Interviewer: The target is a RelE/ParE family toxin from a type II toxin-antitoxin system of Actinomycetes. Its sequence is: MSAEGGWAEQRREAALVHEQRLREKQAGETARARVLVEDFLVRARAQGVEPEPLLARDYSGGGPYRTGLRGWYVRANRSAAIGEDGEFYVLTVAGGLVARLRGSRPEPSDPPITLGKGGRDGESIDLRDALARVVPES

The starting design is a 71-residue minibinder: EVRRLRREAVRLARRVDRRLERRAARGEGPSEAEDAYIAYLYYLFNYAFTRGDPEVYRIAIDFMRAWLRSQ

Where does it sit?

Designer: All structures and outcomes here are computed, and none comes from an experiment. The binder has three helices. Helices 2 and 3 lie along a target helix that includes Trp7 through Gln26. Helix 2 also reaches a patch around target Tyr59, Val90 and Ala94, and a loop carrying Pro112 and Gly116. Helix 1 touches the target near Gly95.

Interviewer: The first trial is Y40T, in helix 2. What happens?

Designer: It is predicted to be neutral. Binder Tyr40 lies against target Ala15, His18 and Glu19, hydrogen bonding to His18 and the Glu19 backbone. Threonine keeps Ala15 and a hydrogen bond to Glu19, and the pose shifts, so the ring seems dispensable. The starting design remains the current lead.

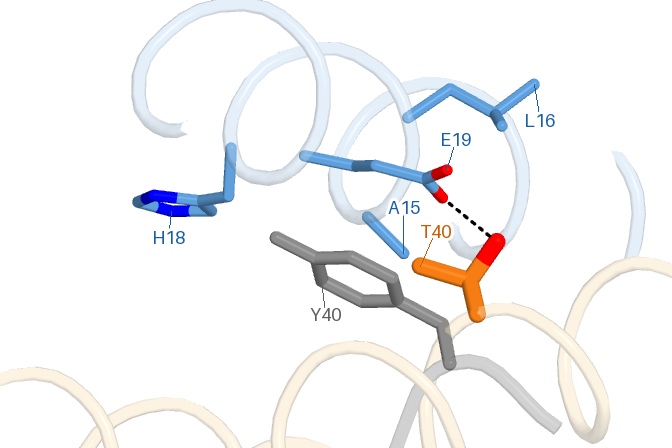
Y40T beside target Ala15, Leu16, His18 and Glu19, with the old side chain in gray, the new one in orange and target residues in blue. Throughout, dashed lines are the polar contacts of just the one model drawn; a bond that most other predictions lack is treated as absent in the text.

Interviewer: What about E21Q/L44T?

Designer: The pair is computed to make no real difference and is not kept. In helix 1, Glu21 rests on target Leu97, whereas glutamine only grazes target Arg100. In helix 2, Leu44 brushes target His18 and Leu22, and threonine makes no lasting contact. Neither original side chain appears to contribute much.

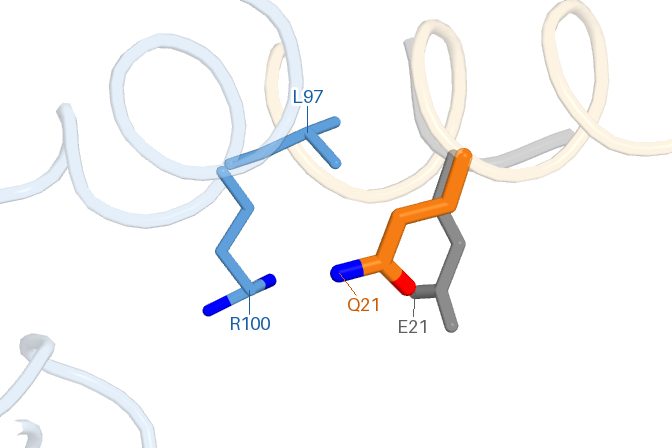
E21Q with target Leu97 and Arg100.

Interviewer: And A36W?

Designer: Neutral again, by prediction. Ala36 in helix 2 touches target Arg12, and tryptophan extends to Ala15 and Leu16 as well. Covering more surface brings no evident benefit here, so alanine stays.

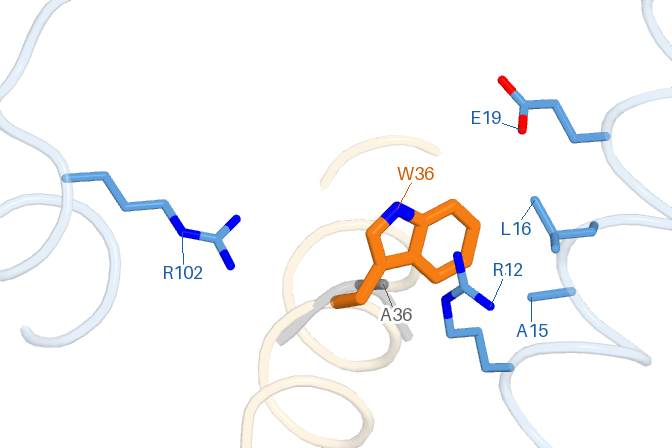
A36W with target Arg12, Ala15, Leu16, Glu19 and Arg102.

Interviewer: How does F45W fare?

Designer: This replacement is predicted to be beneficial. Phe45 in helix 2 contacts only target Tyr59. Tryptophan keeps that, spreads over target Val93, Ala94 and Leu97, and hydrogen bonds to the Thr92 backbone. The indole probably suits this patch because it offers both a broad nonpolar face and an NH donor, which phenylalanine lacks. This becomes the current lead.

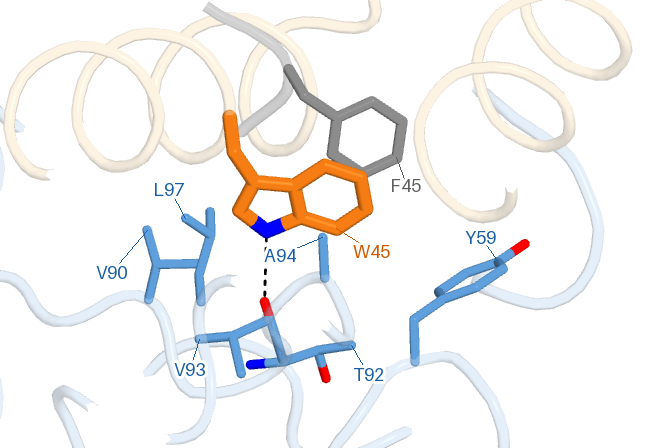
F45W among target Tyr59, Val90, Thr92, Val93, Ala94 and Leu97.

Interviewer: What does L41A/W45F do?

Designer: It is computed to be unfavorable, so the current lead stands. Returning to phenylalanine gives up target Val93, Leu97 and the Thr92 hydrogen bond, while alanine at binder position 41 loses a faint touch on Leu97. The reversal is the likely cause, given the previous trial, though L41A is not tested alone.

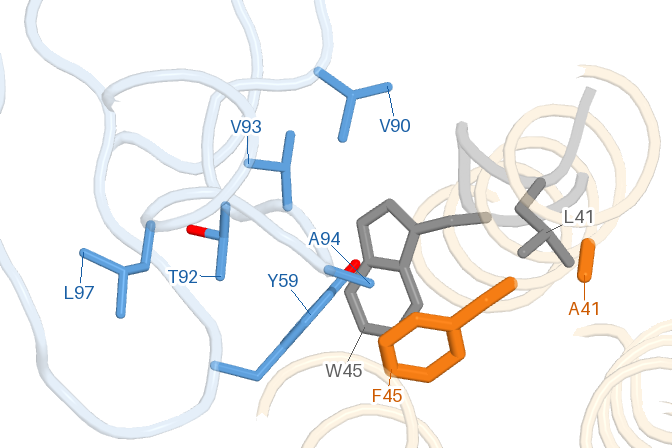
W45F and L41A with target Tyr59, Val90, Thr92, Val93, Ala94 and Leu97.

Interviewer: What about S70H, at the end of helix 3?

Designer: The prediction is favorable, and it is carried forward. Serine touches target Trp7, while histidine reaches both Trp7 and Glu4. A polar ring plausibly fits a spot where an aromatic side chain sits beside an acidic one.

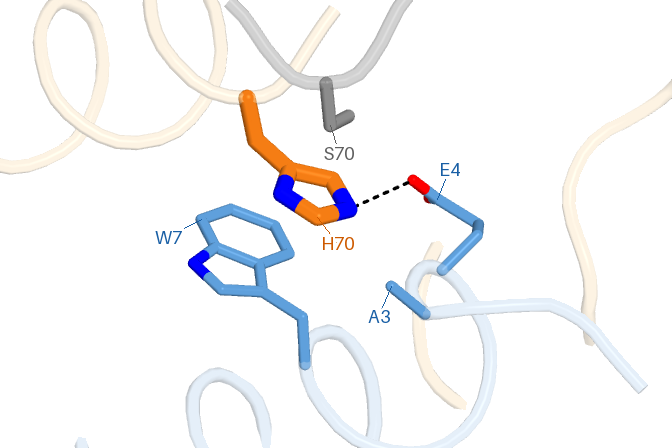
S70H near target Ala3, Glu4 and Trp7.

Interviewer: And R51E/I59V?

Designer: That pair is predicted to be deleterious and is dropped. Arg51, at the end of helix 2, forms a salt bridge with target Glu29, hydrogen bonds to the Asp110 backbone and leans on Pro112. Glutamate barely reaches that loop. In helix 3, valine preserves the contact of Ile59 with target His18. The charge reversal therefore looks like the main cost, although the two are not separated.

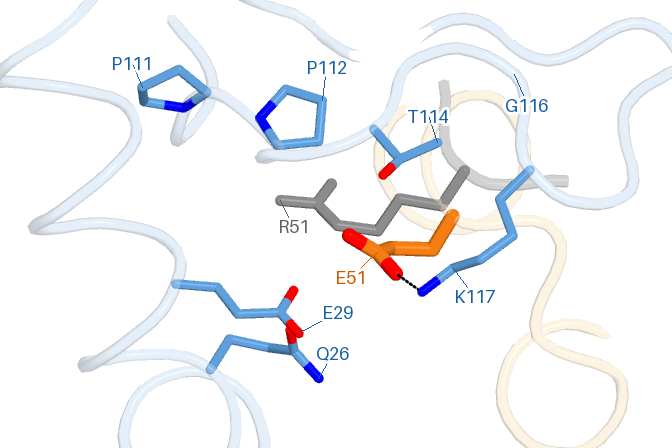
R51E with target Gln26, Glu29, Pro112, Gly116 and Lys117.

Interviewer: How about Y40L/Y43R?

Designer: The computed result is neutral, and neither is kept. Binder Leu40 trades the tyrosine's hydrogen bonds for packing against target Arg12, Ala15 and Leu16. A turn along helix 2, Tyr43 rests on target Arg23, whereas arginine forms salt bridges with target Glu19 and Glu107. Gains and losses may cancel, and charged pairs often add little because both partners must shed water.

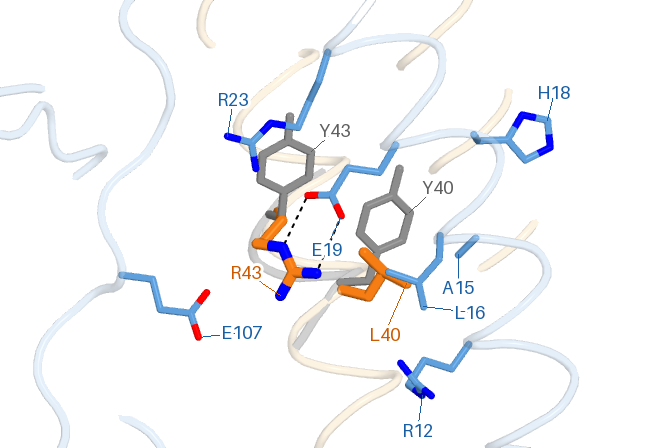
Y40L and Y43R with target Arg12, Ala15, Leu16, His18, Glu19, Arg23 and Glu107.

Interviewer: What comes of F49L?

Designer: It is computed to be unfavorable. Phe49 in helix 2 nestles among target Tyr59, Ser79, Val90, Thr92 and Gly118, and leucine retains only Tyr59. Being hydrophobic is apparently not enough, as the site seems to need the ring's size and shape. Phenylalanine stays.

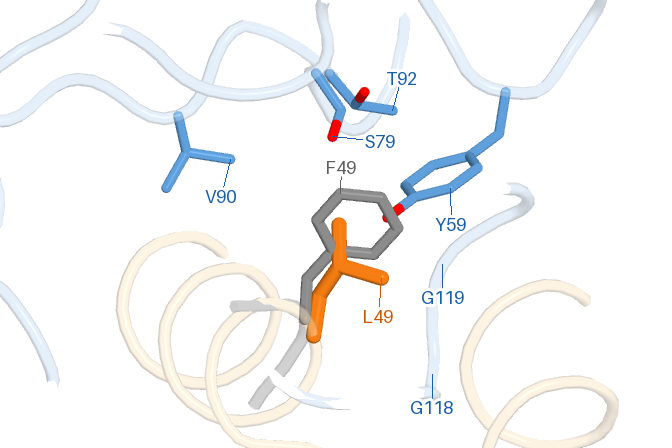
F49L among target Tyr59, Ser79, Val90, Thr92, Gly118 and Gly119.

Interviewer: And A66F, in helix 3?

Designer: No meaningful change is predicted, so it is left out. Alanine hardly reaches target Trp7 and Arg11, and phenylalanine settles against both. Elsewhere, binder Arg51 loses its salt bridge to target Glu29, which might offset the added packing.

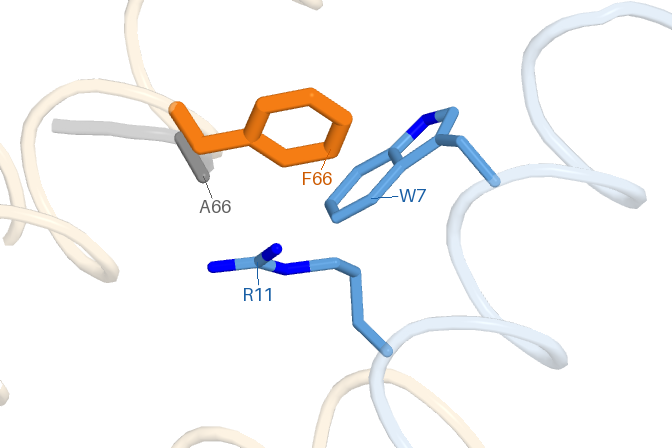
A66F beside target Trp7 and Arg11.

Interviewer: What does A36E/T50V give?

Designer: Together they are predicted to be beneficial, and both enter the current lead. Binder Glu36 keeps alanine's contact with target Arg12 and adds a salt bridge to it. Near the other end of helix 2, Val50 retains threonine's packing on target Phe88 and Val90 and its backbone hydrogen bond with Gly116, and adds Pro112. Swapping a hydroxyl for a methyl should suit those nonpolar neighbors, but either replacement could account for the gain.

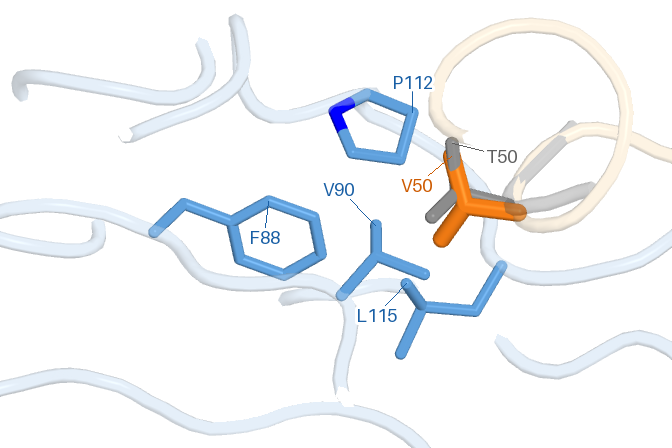
T50V with target Phe88, Val90, Pro112 and Leu115.

Interviewer: How does Y43W do?

Designer: The prediction is deleterious, so tyrosine stays. Binder Tyr43 now lies on target Glu19 and Arg23, and tryptophan adds Leu22. However, binder Trp45 loses its hydrogen bond to target Thr92, binder Asn46 its bond to target Ser109, and binder Arg6 a salt bridge to target Asp121. The larger ring may gain locally while unsettling the fit elsewhere.

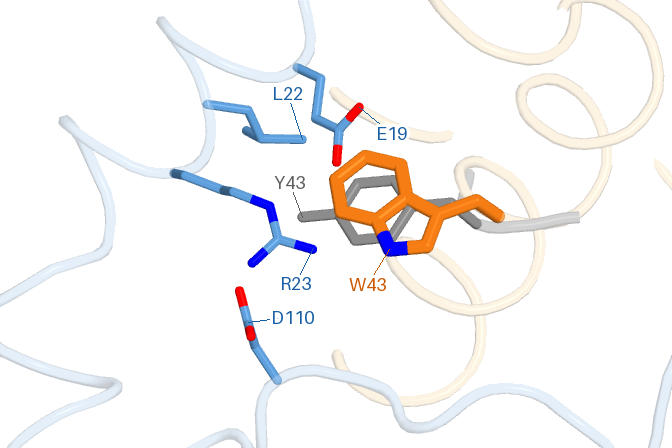
Y43W with target Glu19, Leu22, Arg23 and Asp110.

Interviewer: What about R3E, in helix 1?

Designer: It is computed to be unfavorable and is set aside. Binder Arg3 sits near target Arg120, so an acid might be expected to turn repulsion into attraction, yet glutamate finds no stable partner. The local contacts don't explain the result, though the salt bridge between binder Arg6 and target Asp121 disappears again.

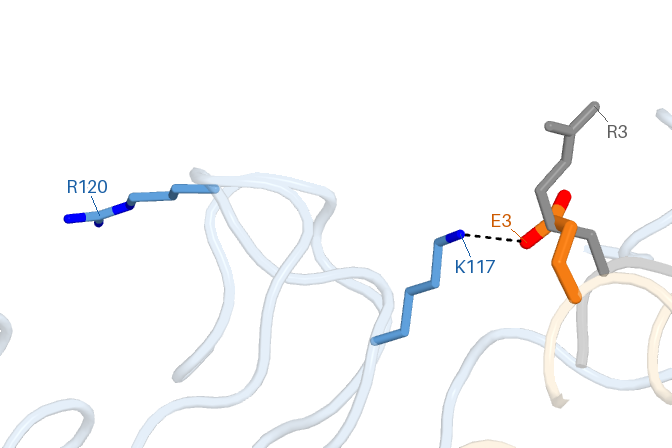
R3E near target Lys117 and Arg120.

Interviewer: And L44F?

Designer: This one is computed to be favorable and joins the current lead. Where leucine only skims target His18 and Leu22, phenylalanine sits against both and against Ala15. The ring probably fills space that leucine leaves open, which would also explain why shrinking to threonine earlier has no apparent cost.

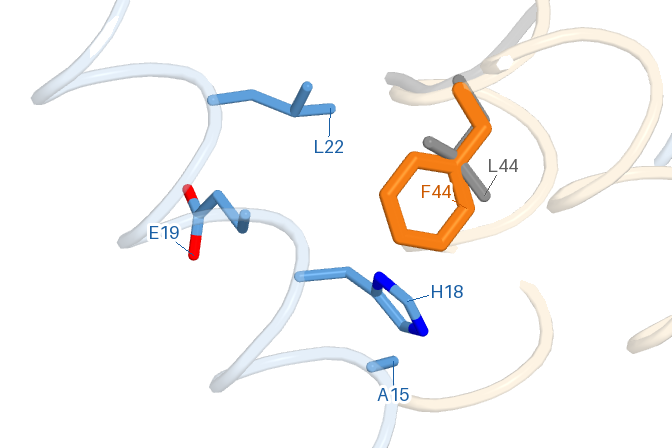
L44F with target Ala15, His18, Glu19 and Leu22.

Interviewer: What happens with Y40L/Y43W/N46K?

Designer: The combination is predicted to be beneficial, and all three are carried forward. Binder Leu40 keeps the tyrosine's packing on target Ala15, Leu16 and Glu19 without its hydrogen bond. Binder Trp43 extends from target Glu19 to Leu22 and Arg23. Binder Lys46 touches target Val90, as asparagine does. Meanwhile, binder Trp45 loses target Tyr59 and exchanges its Thr92 hydrogen bond for packing.

Y43W alone is unfavorable in the earlier prediction, so context seems to matter. Perhaps leucine at 40 and phenylalanine at 44 accommodate the indole better, but no single replacement can take the credit.

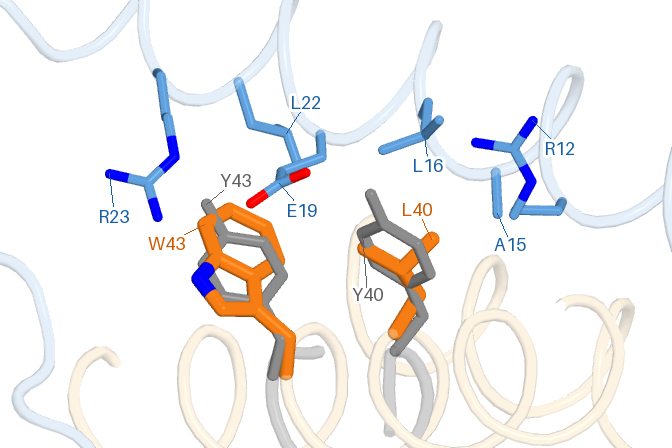
Y40L and Y43W along target Arg12, Ala15, Leu16, Glu19, Leu22 and Arg23.

Interviewer: How about R23E/Y37A/F49H?

Designer: It is predicted to be strongly deleterious and is discarded. The binder can no longer be placed reliably, so its new contacts are unknown. In the current lead, binder Arg23 has no consistent target contact, Tyr37 covers target Arg11, Arg12 and Ala15, and binder Phe49 meets target Tyr59, Ser79, Val90 and Thr92. Removing one ring and making another smaller and more polar may undo two anchors at once, though their shares cannot be separated.

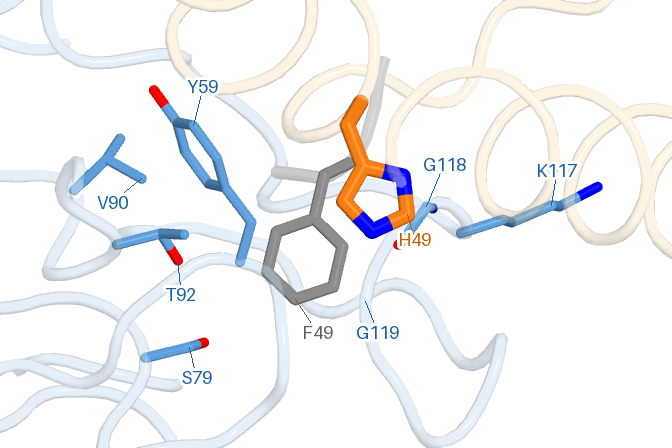
F49H with target Tyr59, Ser79, Val90, Thr92 and Lys117 to Gly119.

Interviewer: What does E36Q do?

Designer: It comes out neutral in the prediction, and glutamate stays. Glutamine still lies against target Arg12, with a hydrogen bond in place of the salt bridge. The charge thus seems unnecessary. That hints that T50V matters more in the earlier pair, without proving it.

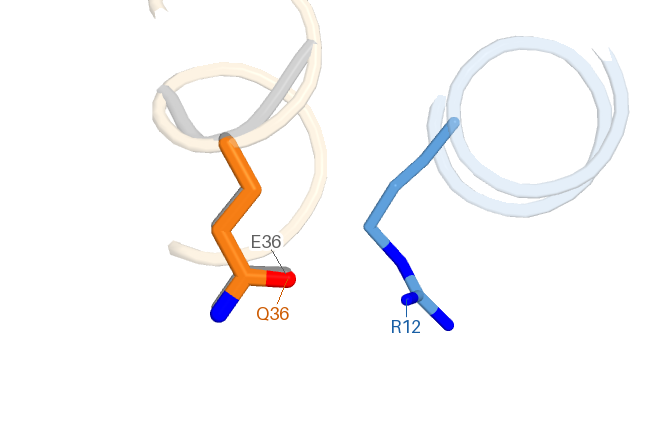
E36Q beside target Arg12.

Interviewer: And Y42A/W43F?

Designer: The pair is predicted to be neutral, leaving the current lead unchanged. Tyr42 in helix 2 hydrogen bonds to the target Gly96 backbone and contacts Gly96, Leu97 and Arg100, of which alanine keeps only Leu97. Binder Phe43 holds target Glu19 and Arg23 but lets go of Leu22. Binder Trp45 regains target Tyr59, yet the contacts don't fully explain why the losses cost so little.

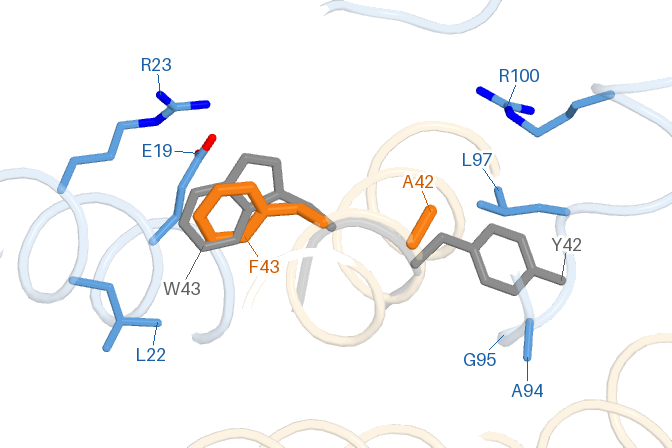
W43F and Y42A with target Glu19, Leu22, Arg23, Ala94, Gly95, Leu97 and Arg100.

Interviewer: Which design is best overall?

Designer: The one carrying A36E/Y40L/Y43W/L44F/F45W/N46K/T50V/S70H. It is computed to be far more favorable than the start, with a confidently predicted interface. Its sequence is: EVRRLRREAVRLARRVDRRLERRAARGEGPSEAEDEYIALLYWFWKYAFVRGDPEVYRIAIDFMRAWLRHQ

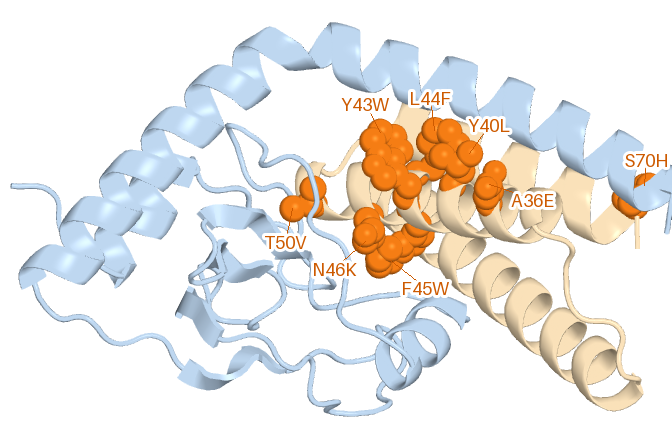
The whole final complex, with the target in pale blue, the binder in pale orange and the side chains that differ from the start as orange spheres.

Interviewer: So what does this target want from a binder?

Designer: The predictions favor an interface carried by helix 2, with large rings in particular places. On the binder, that means tryptophan at 45 against target Thr92 to Ala94, phenylalanine at 49 between target Tyr59 and Val90, and phenylalanine at 44 against target His18 and Leu22. In helix 3, they favor histidine at 70 beside target Glu4 and Trp7.

Other preferences come only from combinations. These are binder Val50 in its nonpolar surroundings, together with glutamate at 36, where glutamine also serves, and binder Leu40, Trp43 and Lys46 as a set. Keeping binder Tyr37 and the positive Arg51 also looks prudent.

The predictions argue against shrinking the rings at 45 or 49, reversing the charge at 3 and probably 51, and introducing tryptophan at 43 without the neighboring replacements. Extra bulk at 36 or 66 adds contact with no predicted gain, so a larger side chain seems to pay only where it fits the target's surface.